Biochemist: The target is a coiled coil domain-containing protein from Gammaproteobacteria.

Target sequence: MSKSRDQMVAAIKAQLDETNEMLDDLEKKASKASSDAQAKYEEQIAKLQKQSEEVQTKLTEMAKAGEESWRELLAEAEKMRDAFIHSINYFRSQL

Starting antibody Fv, numbered sequentially along each chain: VH: EVQLVESGGGLVQPGGSLRLSCAASGYNIEYYRSNWVRQAPGKGLEWVGMILAFLDFKRYNQKFKDRFTISVDKSKNTLYLQMNSLRAEDTAVYYCARSHLDPDNNSFDYWGQGTLVTVSS VL: DIQMTQSPSSLSASVGDRVTITCRASKTVRSYLAWYQQKPGKAPKLLIYSASSLQSGVPSRFSGSGSGTDFTLTISSLQPEDFATYYCQQYFVFPYTFGQGTKVEIK

In silico complex, binder last:
């Protein structure tokens, strides 16, 4: 495993951990909401959970990949991370 | 060949603790989501929780979160379930199961044969 | 939590019959649904994933359909080895949840 690949995986993992902490906070806030608001929050939280899983899958693939193939996976992981961060920030703005 | 083998089940008194093991072979458990599922005698299946060890990502069925802990020892390729404060209703066969890594197919493709936990005075 | 309700709870059928089992979710699970077969004393076995995709090595007489909240497992021509309990399972959101099971018996 190259040092550059491990460094990129660690950097994206750190951002994923921060974003998942925000998602955990949103899940907690949603559990305290009124019953009619909970249904809307549950759908949004499910989408955010699936986006988190996509980033996790790409990070795991990067860690397993050979030197040339991990760079293409990095681009996809960064795109998925950005989409996840954008989605969670949008959801937070609607509360 | 992918195989999962649970162990560590047995008889335990209410309030006791027990650690279950799931030895994986044929793949590196670190890079796959691993699940615990239980089945009380004559009853259906109940998801206990999961771990993706590579990222230390864990999720629990809220019913068990305070009493059960999931972990992986990467050097032994082994999944664990630590169960504390056991109750009679925890009596079940406990299975470990591997998820597909693909988010569109995160179903459980390989299962162990299960280990029986009996909680009784 | 998403509740998964199977119908019927049990059924009896003859070899060669078409068997249909339904699974209803209390909220949408889109297509994140699996079907498992479990024989007595054995672990569950994956049959169908993503609502309708056949797992490798599973006979083509098994098929799945549906999306959202309503799902169906069909066995087009029941065989003696299909005596089992069948479970649906959603993997859309945590906690993952299973239906209560459908026991299939041969007359």
């Amino acid at each position: 495993m190259s040092k550059s690949r491990d460094q990129m995986v660690a950097a994206i993992k750190a951002q994923l951990d921060e974003t998942n902490e925000m998602l955990d906070d949103l899940e907690k806030k949603a559990s305290k909401a009124s019953s009619d608001a909970q249904a809307k929050y549950e759908e949004q939280i499910a989408k955010l959970q699936k986006q988190s899983e996509e980033v996790q899958t790409k990070l795991t693939e990067m860690a397993k990949a050979g030197e040339e193939s991990w760079r293409e996976l990095l681009a996809e992981a960064e795109k998925m991370r950005d989409a996840f961060i954008h989605s969670i920030n949008y959801f937070r703005s609607q509360l | 060949e992918v195989q999962l083998v649970e162990s560590g089940g047995g008889l335990v008194q209410p309030g006791g603790s027990l650690r279950l093991s799931c030895a994986a072979s044929g793949y590196n458990i670190e890079y796959y989501r691993s699940n615990w599922v239980r089945q009380a005698p004559g009853k259906g299946l109940e998801w206990v929780g999961m771990i993706l060890a590579f990222l230390d990502f864990k999720r629990y069925n809220q019913k068990f979160k305070d009493r059960f802990t999931i972990s992986v020892d990467k050097s032994k390729n082994t999944l664990y379930l630590q169960m504390n404060s056991l109750r009679a209703e925890d009596t079940a066969v406990y299975y470990c199961a591997r998820s597909h890594l693909d988010p569109d197919n995160n179903s459980f493709d390989y299962w162990g044969q299960g280990t029986l936990v009996t909680v009784s005075s | 939590d998403i509740q998964m309700t199977q119908s019927p709870s049990s059924l009896s059928a003859s070899v060669g019959d078409r068997v249909t089992i339904t699974c209803r979710a209390s909220k949408t699970v889109r297509s994140y649904l699996a079907w498992y077969q479990q024989k007595p004393g054995k672990a569950p076995k994956l049959l169908i994933y993503s609502a309708s995709s056949l797992q490798s090595g599973v006979p083509s007489r098994f098929s799945g359909s549906g999306s959202g909240t309503d799902f169906t497992l069909t066995i087009s021509s029941l065989q003696p080895e299909d005596f089992a309990t069948y479970y649906c399972q959603q993997y859309f959101v945590f906690p993952y949840t299973f239906g209560q099971g459908t026991k299939v018996e041969i007359k």

Structural biologist: All structures and binding changes here are computed rather than measured, and reflect a model's prediction of each variant's interface.

Biochemist: What does HC Leu55Phe + LC Tyr96Thr do?

Structural biologist: It scores far below the starting design, our reference. In CDR-H2, Leu55 rests against target Lys13, Gln56 and Leu59. Phenylalanine also reaches target Leu16, but neighbouring HC Phe54 loses target Thr60, perhaps through crowding. The CDR-L3 substitution removes a faint contact with target Glu53, so either could be responsible.

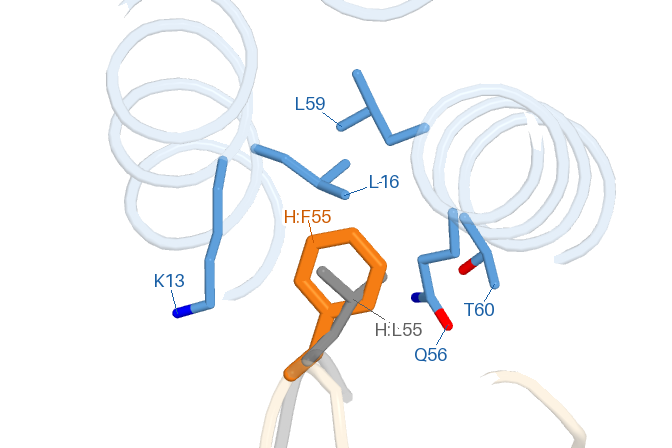
HC Leu55Phe, old side chain gray and new orange, with target Lys13, Leu16, Gln56 and Leu59 in blue. Here and below, any dashes link polar atoms that lie close in one sampled model; the text follows the consensus of the predictions, so the two can differ.

Biochemist: And HC Phe54Gly + LC Tyr96Ser?

Structural biologist: The predicted effect is strongly negative. HC Phe54 covers target Val9, Thr60 and Ala63, a largely nonpolar patch that glycine has no side chain to fill. That is a plausible cause, although LC Ser96 also gives up the light touch on target Glu53.

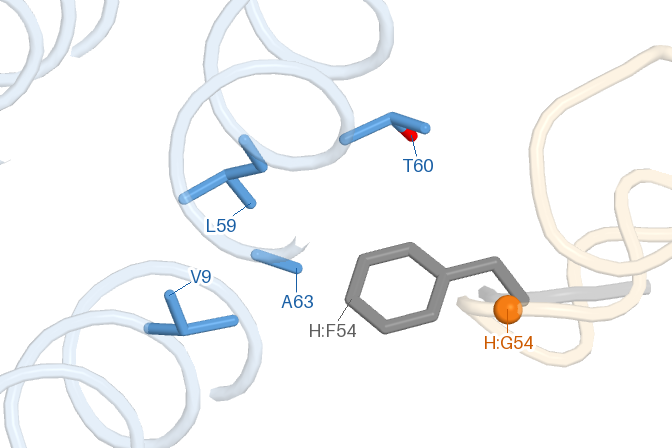
HC Phe54Gly with target Val9, Thr60 and Ala63.

Biochemist: What about HC Pro103Gln + LC Tyr32Gln?

Structural biologist: It scores about level with the reference. In CDR-L1, glutamine replaces packing against target Lys50 with a hydrogen bond. In CDR-H3, Gln103 keeps target Glu54 but loses Thr57. HC Arg33 trades its hydrogen bond to target Glu53's backbone for a salt bridge, and HC Leu101 loses its bond to target Thr57. These shifts may cancel, and neither substitution is kept.

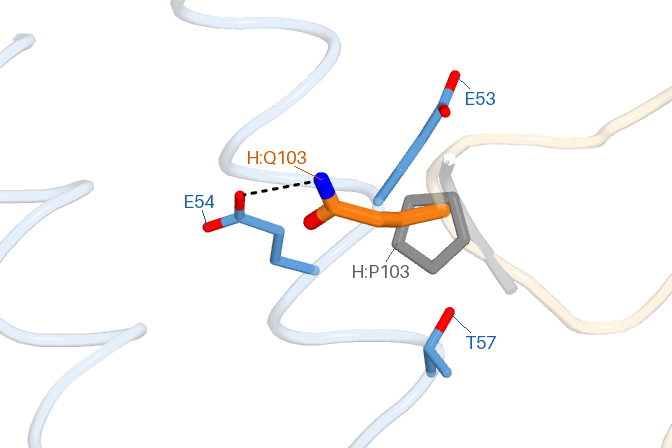
HC Pro103Gln with target Glu53, Glu54 and Thr57.

Biochemist: How does HC Asn105Asp + LC Phe94Tyr fare?

Structural biologist: It is predicted to stabilize the complex and becomes the reference. In CDR-L3, Phe94 only grazes target Gln49 and Glu53. Tyrosine packs against Gln49, bonds to it through the backbone, and hydrogen-bonds to Glu53, presumably through the added hydroxyl. LC Lys27 and Thr28 also gain packing around target Ala39, Glu42 and Glu43. HC position 105 makes no lasting contact either way, so tyrosine is the likelier contributor, though no mutant isolates it.

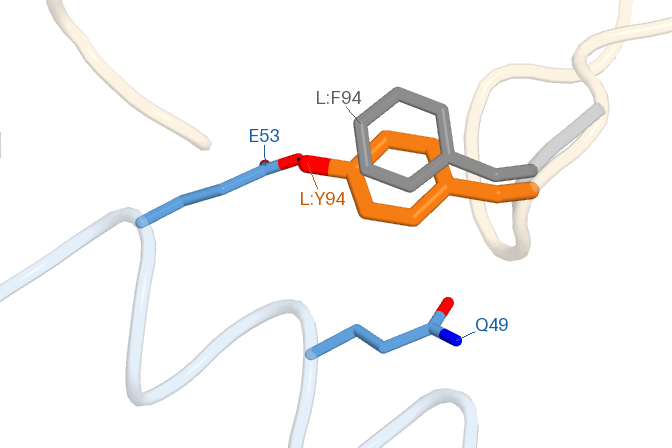
LC Phe94Tyr with target Gln49 and Glu53.

Biochemist: What happens with HC Tyr31Arg + HC Phe57Thr?

Structural biologist: This mutant badly underperforms in silico. Tyr31 in CDR-H1 lies against target Thr60 and Lys64, and Phe57 in CDR-H2 against target Gln56. Without those rings the antibody shifts: arginine merely brushes target Gln38, threonine finds no stable partner, and HC Arg59 loses its salt bridge to target Asp24.

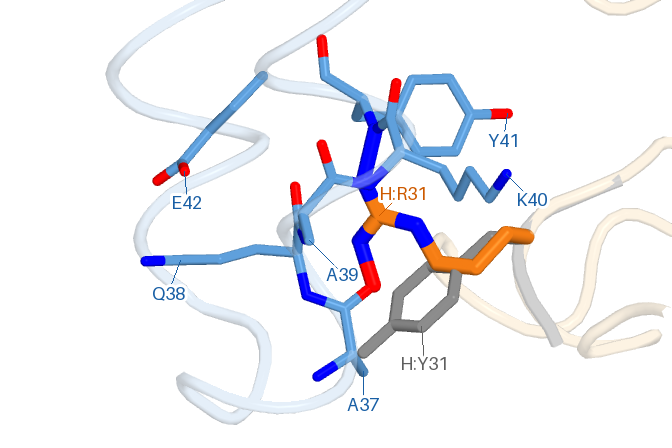
HC Tyr31Arg near target Gln38, with the old binder overlaid on the new pose.

Biochemist: And HC Leu55His + HC Phe57Leu?

Structural biologist: It scores far below the reference. Both original residues pack against target Gln56, and a more polar side chain at 55 with a smaller one at 57 may fit poorly there. The mutant cannot be placed reliably, so its contacts are unknown.

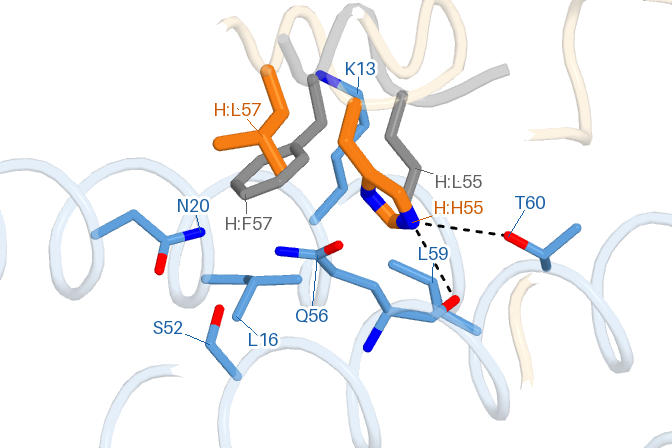
HC Leu55His + HC Phe57Leu with target Lys13, Gln56 and Leu59.

Biochemist: What about HC Leu55Gln + LC Tyr32Trp?

Structural biologist: The pair is predicted to destabilize the complex greatly, and no dependable arrangement emerges. Glutamine puts an amide where leucine meets target Leu59, while tryptophan adds bulk where tyrosine meets target Lys50. Either might disturb the fit.

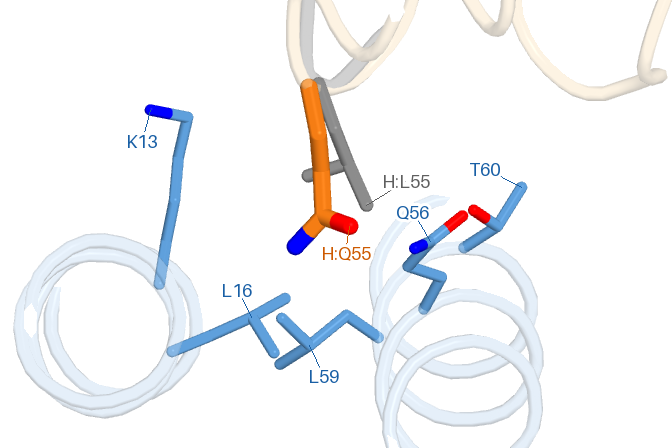
HC Leu55Gln overlaid on the earlier pose, with target Lys13, Gln56 and Leu59.

Biochemist: How does HC Leu101Ile + LC Val93Gly do?

Structural biologist: It outperforms the reference in silico, and both substitutions carry forward. HC Leu101 packs against target Thr57 and Thr60 and bonds to Thr57 through its backbone, whereas isoleucine holds no steady contact. LC Val93 rests on target Ala46, whereas glycine only skims Ala46 and Gln49. Both positions lose contact, so the contacts do not explain the gain.

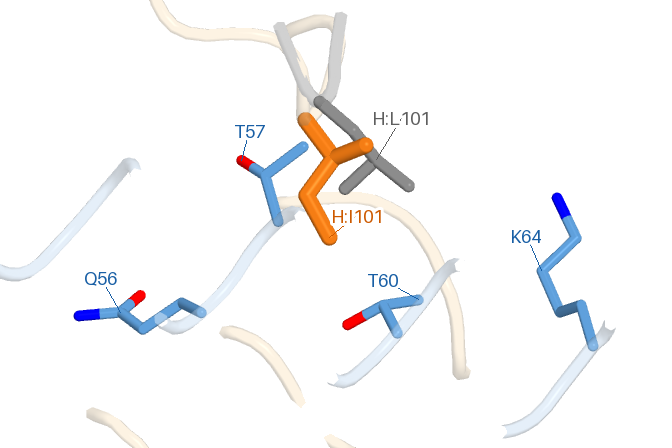
HC Leu101Ile with target Thr57 and Thr60.

Biochemist: What does HC Arg33Tyr + HC Asn106Trp do?

Structural biologist: Its predicted effect is strongly negative. Arg33 in CDR-H1 hydrogen-bonds to target Gln56 and the Glu53 backbone, and Asn106 in CDR-H3 also bonds to that glutamate. Large aromatics probably suit this polar cluster poorly, though the mutant's placement is too uncertain to show how.

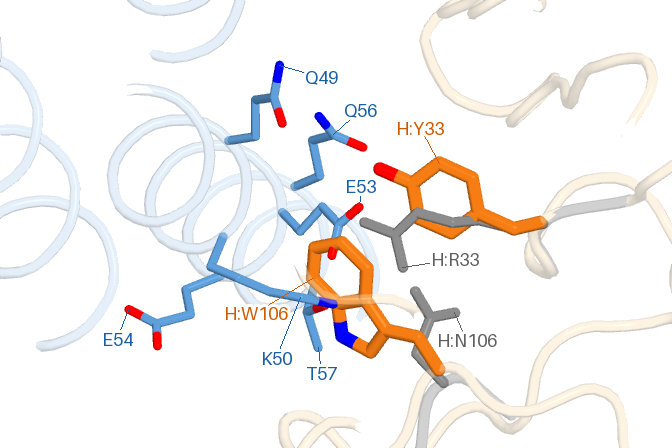
HC Arg33Tyr + HC Asn106Trp overlaid on the earlier pose, with target Glu53 and Gln56.

Biochemist: And HC Pro103Phe + LC Lys27Gly?

Structural biologist: That scores far below the reference, with no trustworthy binding geometry. Lys27 in CDR-L1 lies along target Ala39 and forms a salt bridge with Glu42, which glycine cannot do. HC Pro103 hardly meets target Thr57, but its rigid ring may help shape the loop.

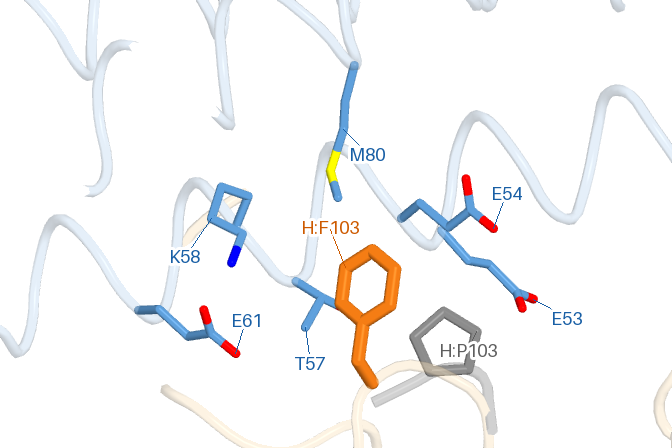
HC Pro103Phe overlaid on the earlier pose, with target Glu54 and Thr57.

Biochemist: What about HC Leu55Glu + LC Tyr94Gln?

Structural biologist: It underperforms by a wide margin in silico, and its contacts cannot be assigned. Glutamate brings a charge into leucine's packing site, which may be costly even with target Lys13 nearby. Glutamine can hydrogen-bond, but lacks the ring that LC Tyr94 lays against target Gln49 and Glu53.

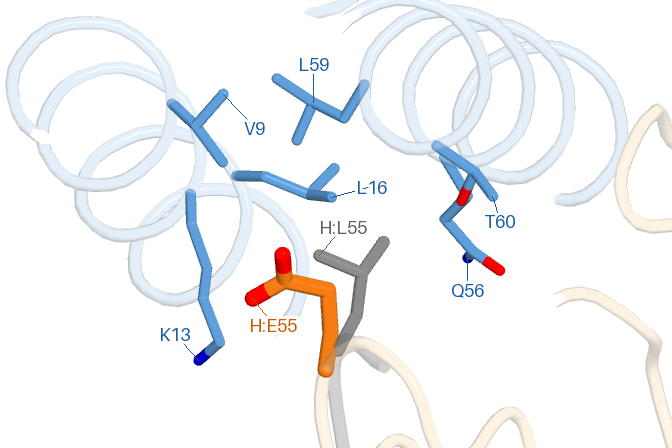
HC Leu55Glu overlaid on the earlier pose, with target Lys13, Gln56 and Leu59.

Biochemist: How does HC Tyr31Gly + HC Ile101Val fare?

Structural biologist: It is predicted to destabilize the complex severely. Tyrosine's packing against target Thr60 and Lys64 dwindles to a glancing contact with Lys64. Neither isoleucine nor valine at 101 engages the target consistently, so the missing ring is the more plausible cause.

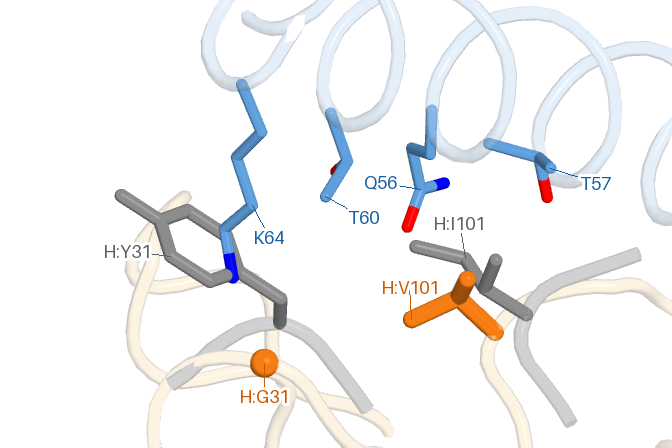
HC Tyr31Gly + HC Ile101Val with target Thr57, Thr60 and Lys64.

Biochemist: What happens with HC Asp102His + LC Phe92Trp?

Structural biologist: It scores below the reference. Histidine adds a CDR-H3 contact with target Thr57 that aspartate lacks, and tryptophan in CDR-L3 covers target Ala46, Lys47 and Lys50, as phenylalanine does. However, LC Thr28 loses target Glu43, possibly because the larger ring nudges the adjacent loop.

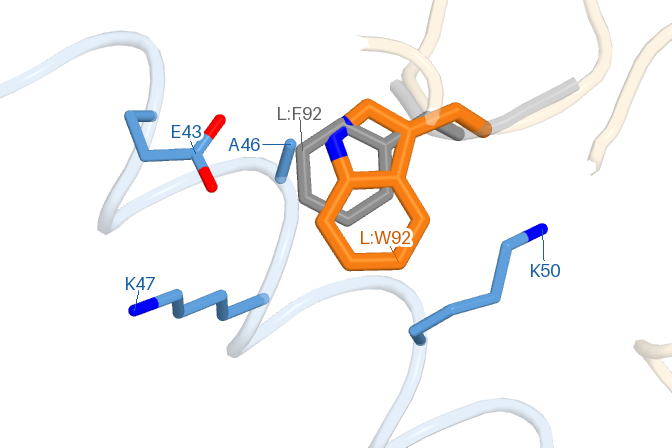
LC Phe92Trp with target Glu43, Ala46, Lys47 and Lys50.

Biochemist: And HC Asp102Asn + LC Gly93Thr?

Structural biologist: The predicted effect is roughly neutral, so the reference stays. Threonine turns glycine's faint contacts into packing against target Ala46 and a hydrogen bond to Gln49, while HC position 102 still has no regular partner. The added contacts bring no evident benefit in this pairing.

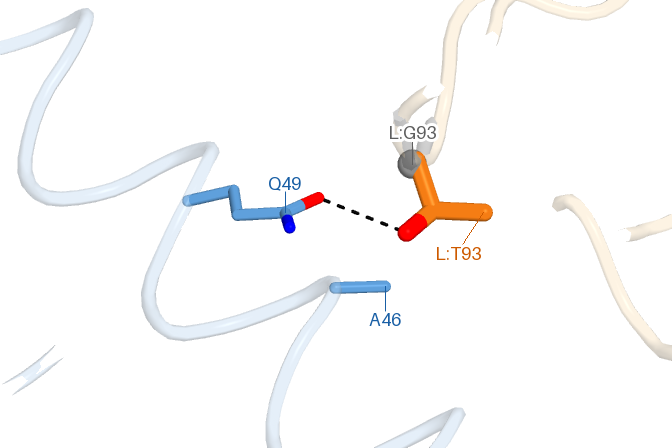
LC Gly93Thr with target Ala46 and Gln49.

Biochemist: What about HC Arg33Tyr + HC Leu55Ile?

Structural biologist: It scores far below the reference and cannot be positioned with confidence. Tyrosine is unlikely to reproduce arginine's hydrogen bonds to target Glu53 and Gln56. Isoleucine stays hydrophobic but branches nearer the backbone, which may alter packing against target Lys13, Gln56 and Leu59. The two effects cannot be separated.

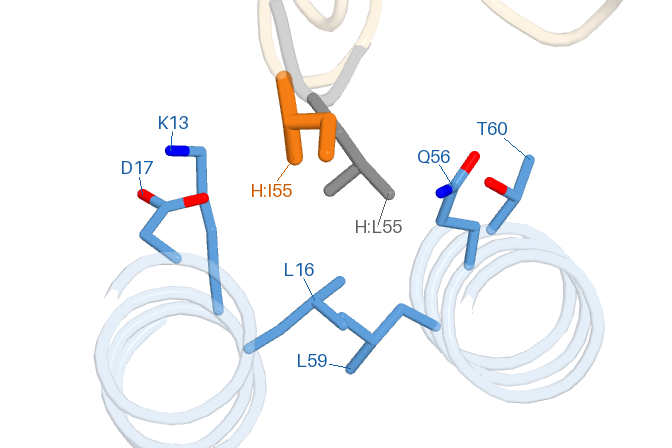
HC Leu55Ile overlaid on the earlier pose, with target Lys13, Gln56 and Leu59.

Biochemist: Which design comes out best overall?

Structural biologist: The one carrying HC Leu101Ile + HC Asn105Asp + LC Val93Gly + LC Phe94Tyr. It scores above the start, and its interface is predicted with confidence.

Its sequence: VH: EVQLVESGGGLVQPGGSLRLSCAASGYNIEYYRSNWVRQAPGKGLEWVGMILAFLDFKRYNQKFKDRFTISVDKSKNTLYLQMNSLRAEDTAVYYCARSHIDPDDNSFDYWGQGTLVTVSS VL: DIQMTQSPSSLSASVGDRVTITCRASKTVRSYLAWYQQKPGKAPKLLIYSASSLQSGVPSRFSGSGSGTDFTLTISSLQPEDFATYYCQQYFGYPYTFGQGTKVEIK

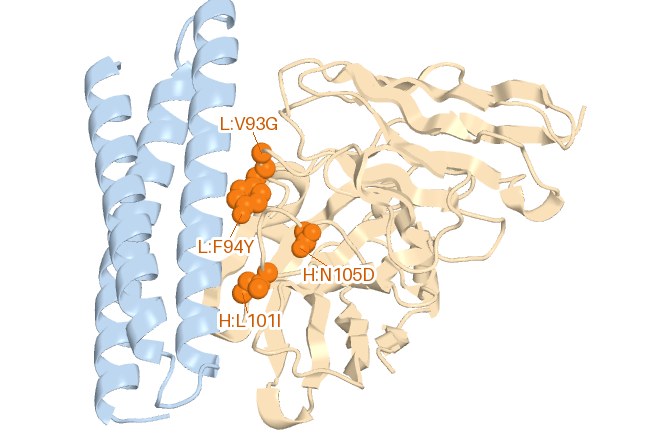
The final complex, target pale blue and binder pale orange, with side chains that differ from the start as orange spheres.

Biochemist: So what does this target want from a binder?

Structural biologist: The predictions favor hydrophobic packing on either side of a polar centre. On one side, the aromatics HC Tyr31, Phe54 and Phe57, together with Leu55, cover target Val9, Lys13 and the helical face from Gln56 to Lys64. On the other, the rings of LC Tyr32 and Phe92 meet target Lys50.

Between them, target Glu53 takes hydrogen bonds from HC Arg33 and Asn106 and from LC Tyr94 and Tyr96, so donors appear to suit that site. Salt bridges from HC Arg59 to target Asp24 and from LC Lys27 to target Glu42 suggest keeping positive charges at the edges.

The predictions argue against stripping the rings from HC 31, 54 and 57, replacing HC Leu55, or putting bulky aromatics at HC 33 and 106, although every such lesson rests on paired substitutions. LC 93 looks more tolerant, and extra contacts alone do not ensure better predicted binding.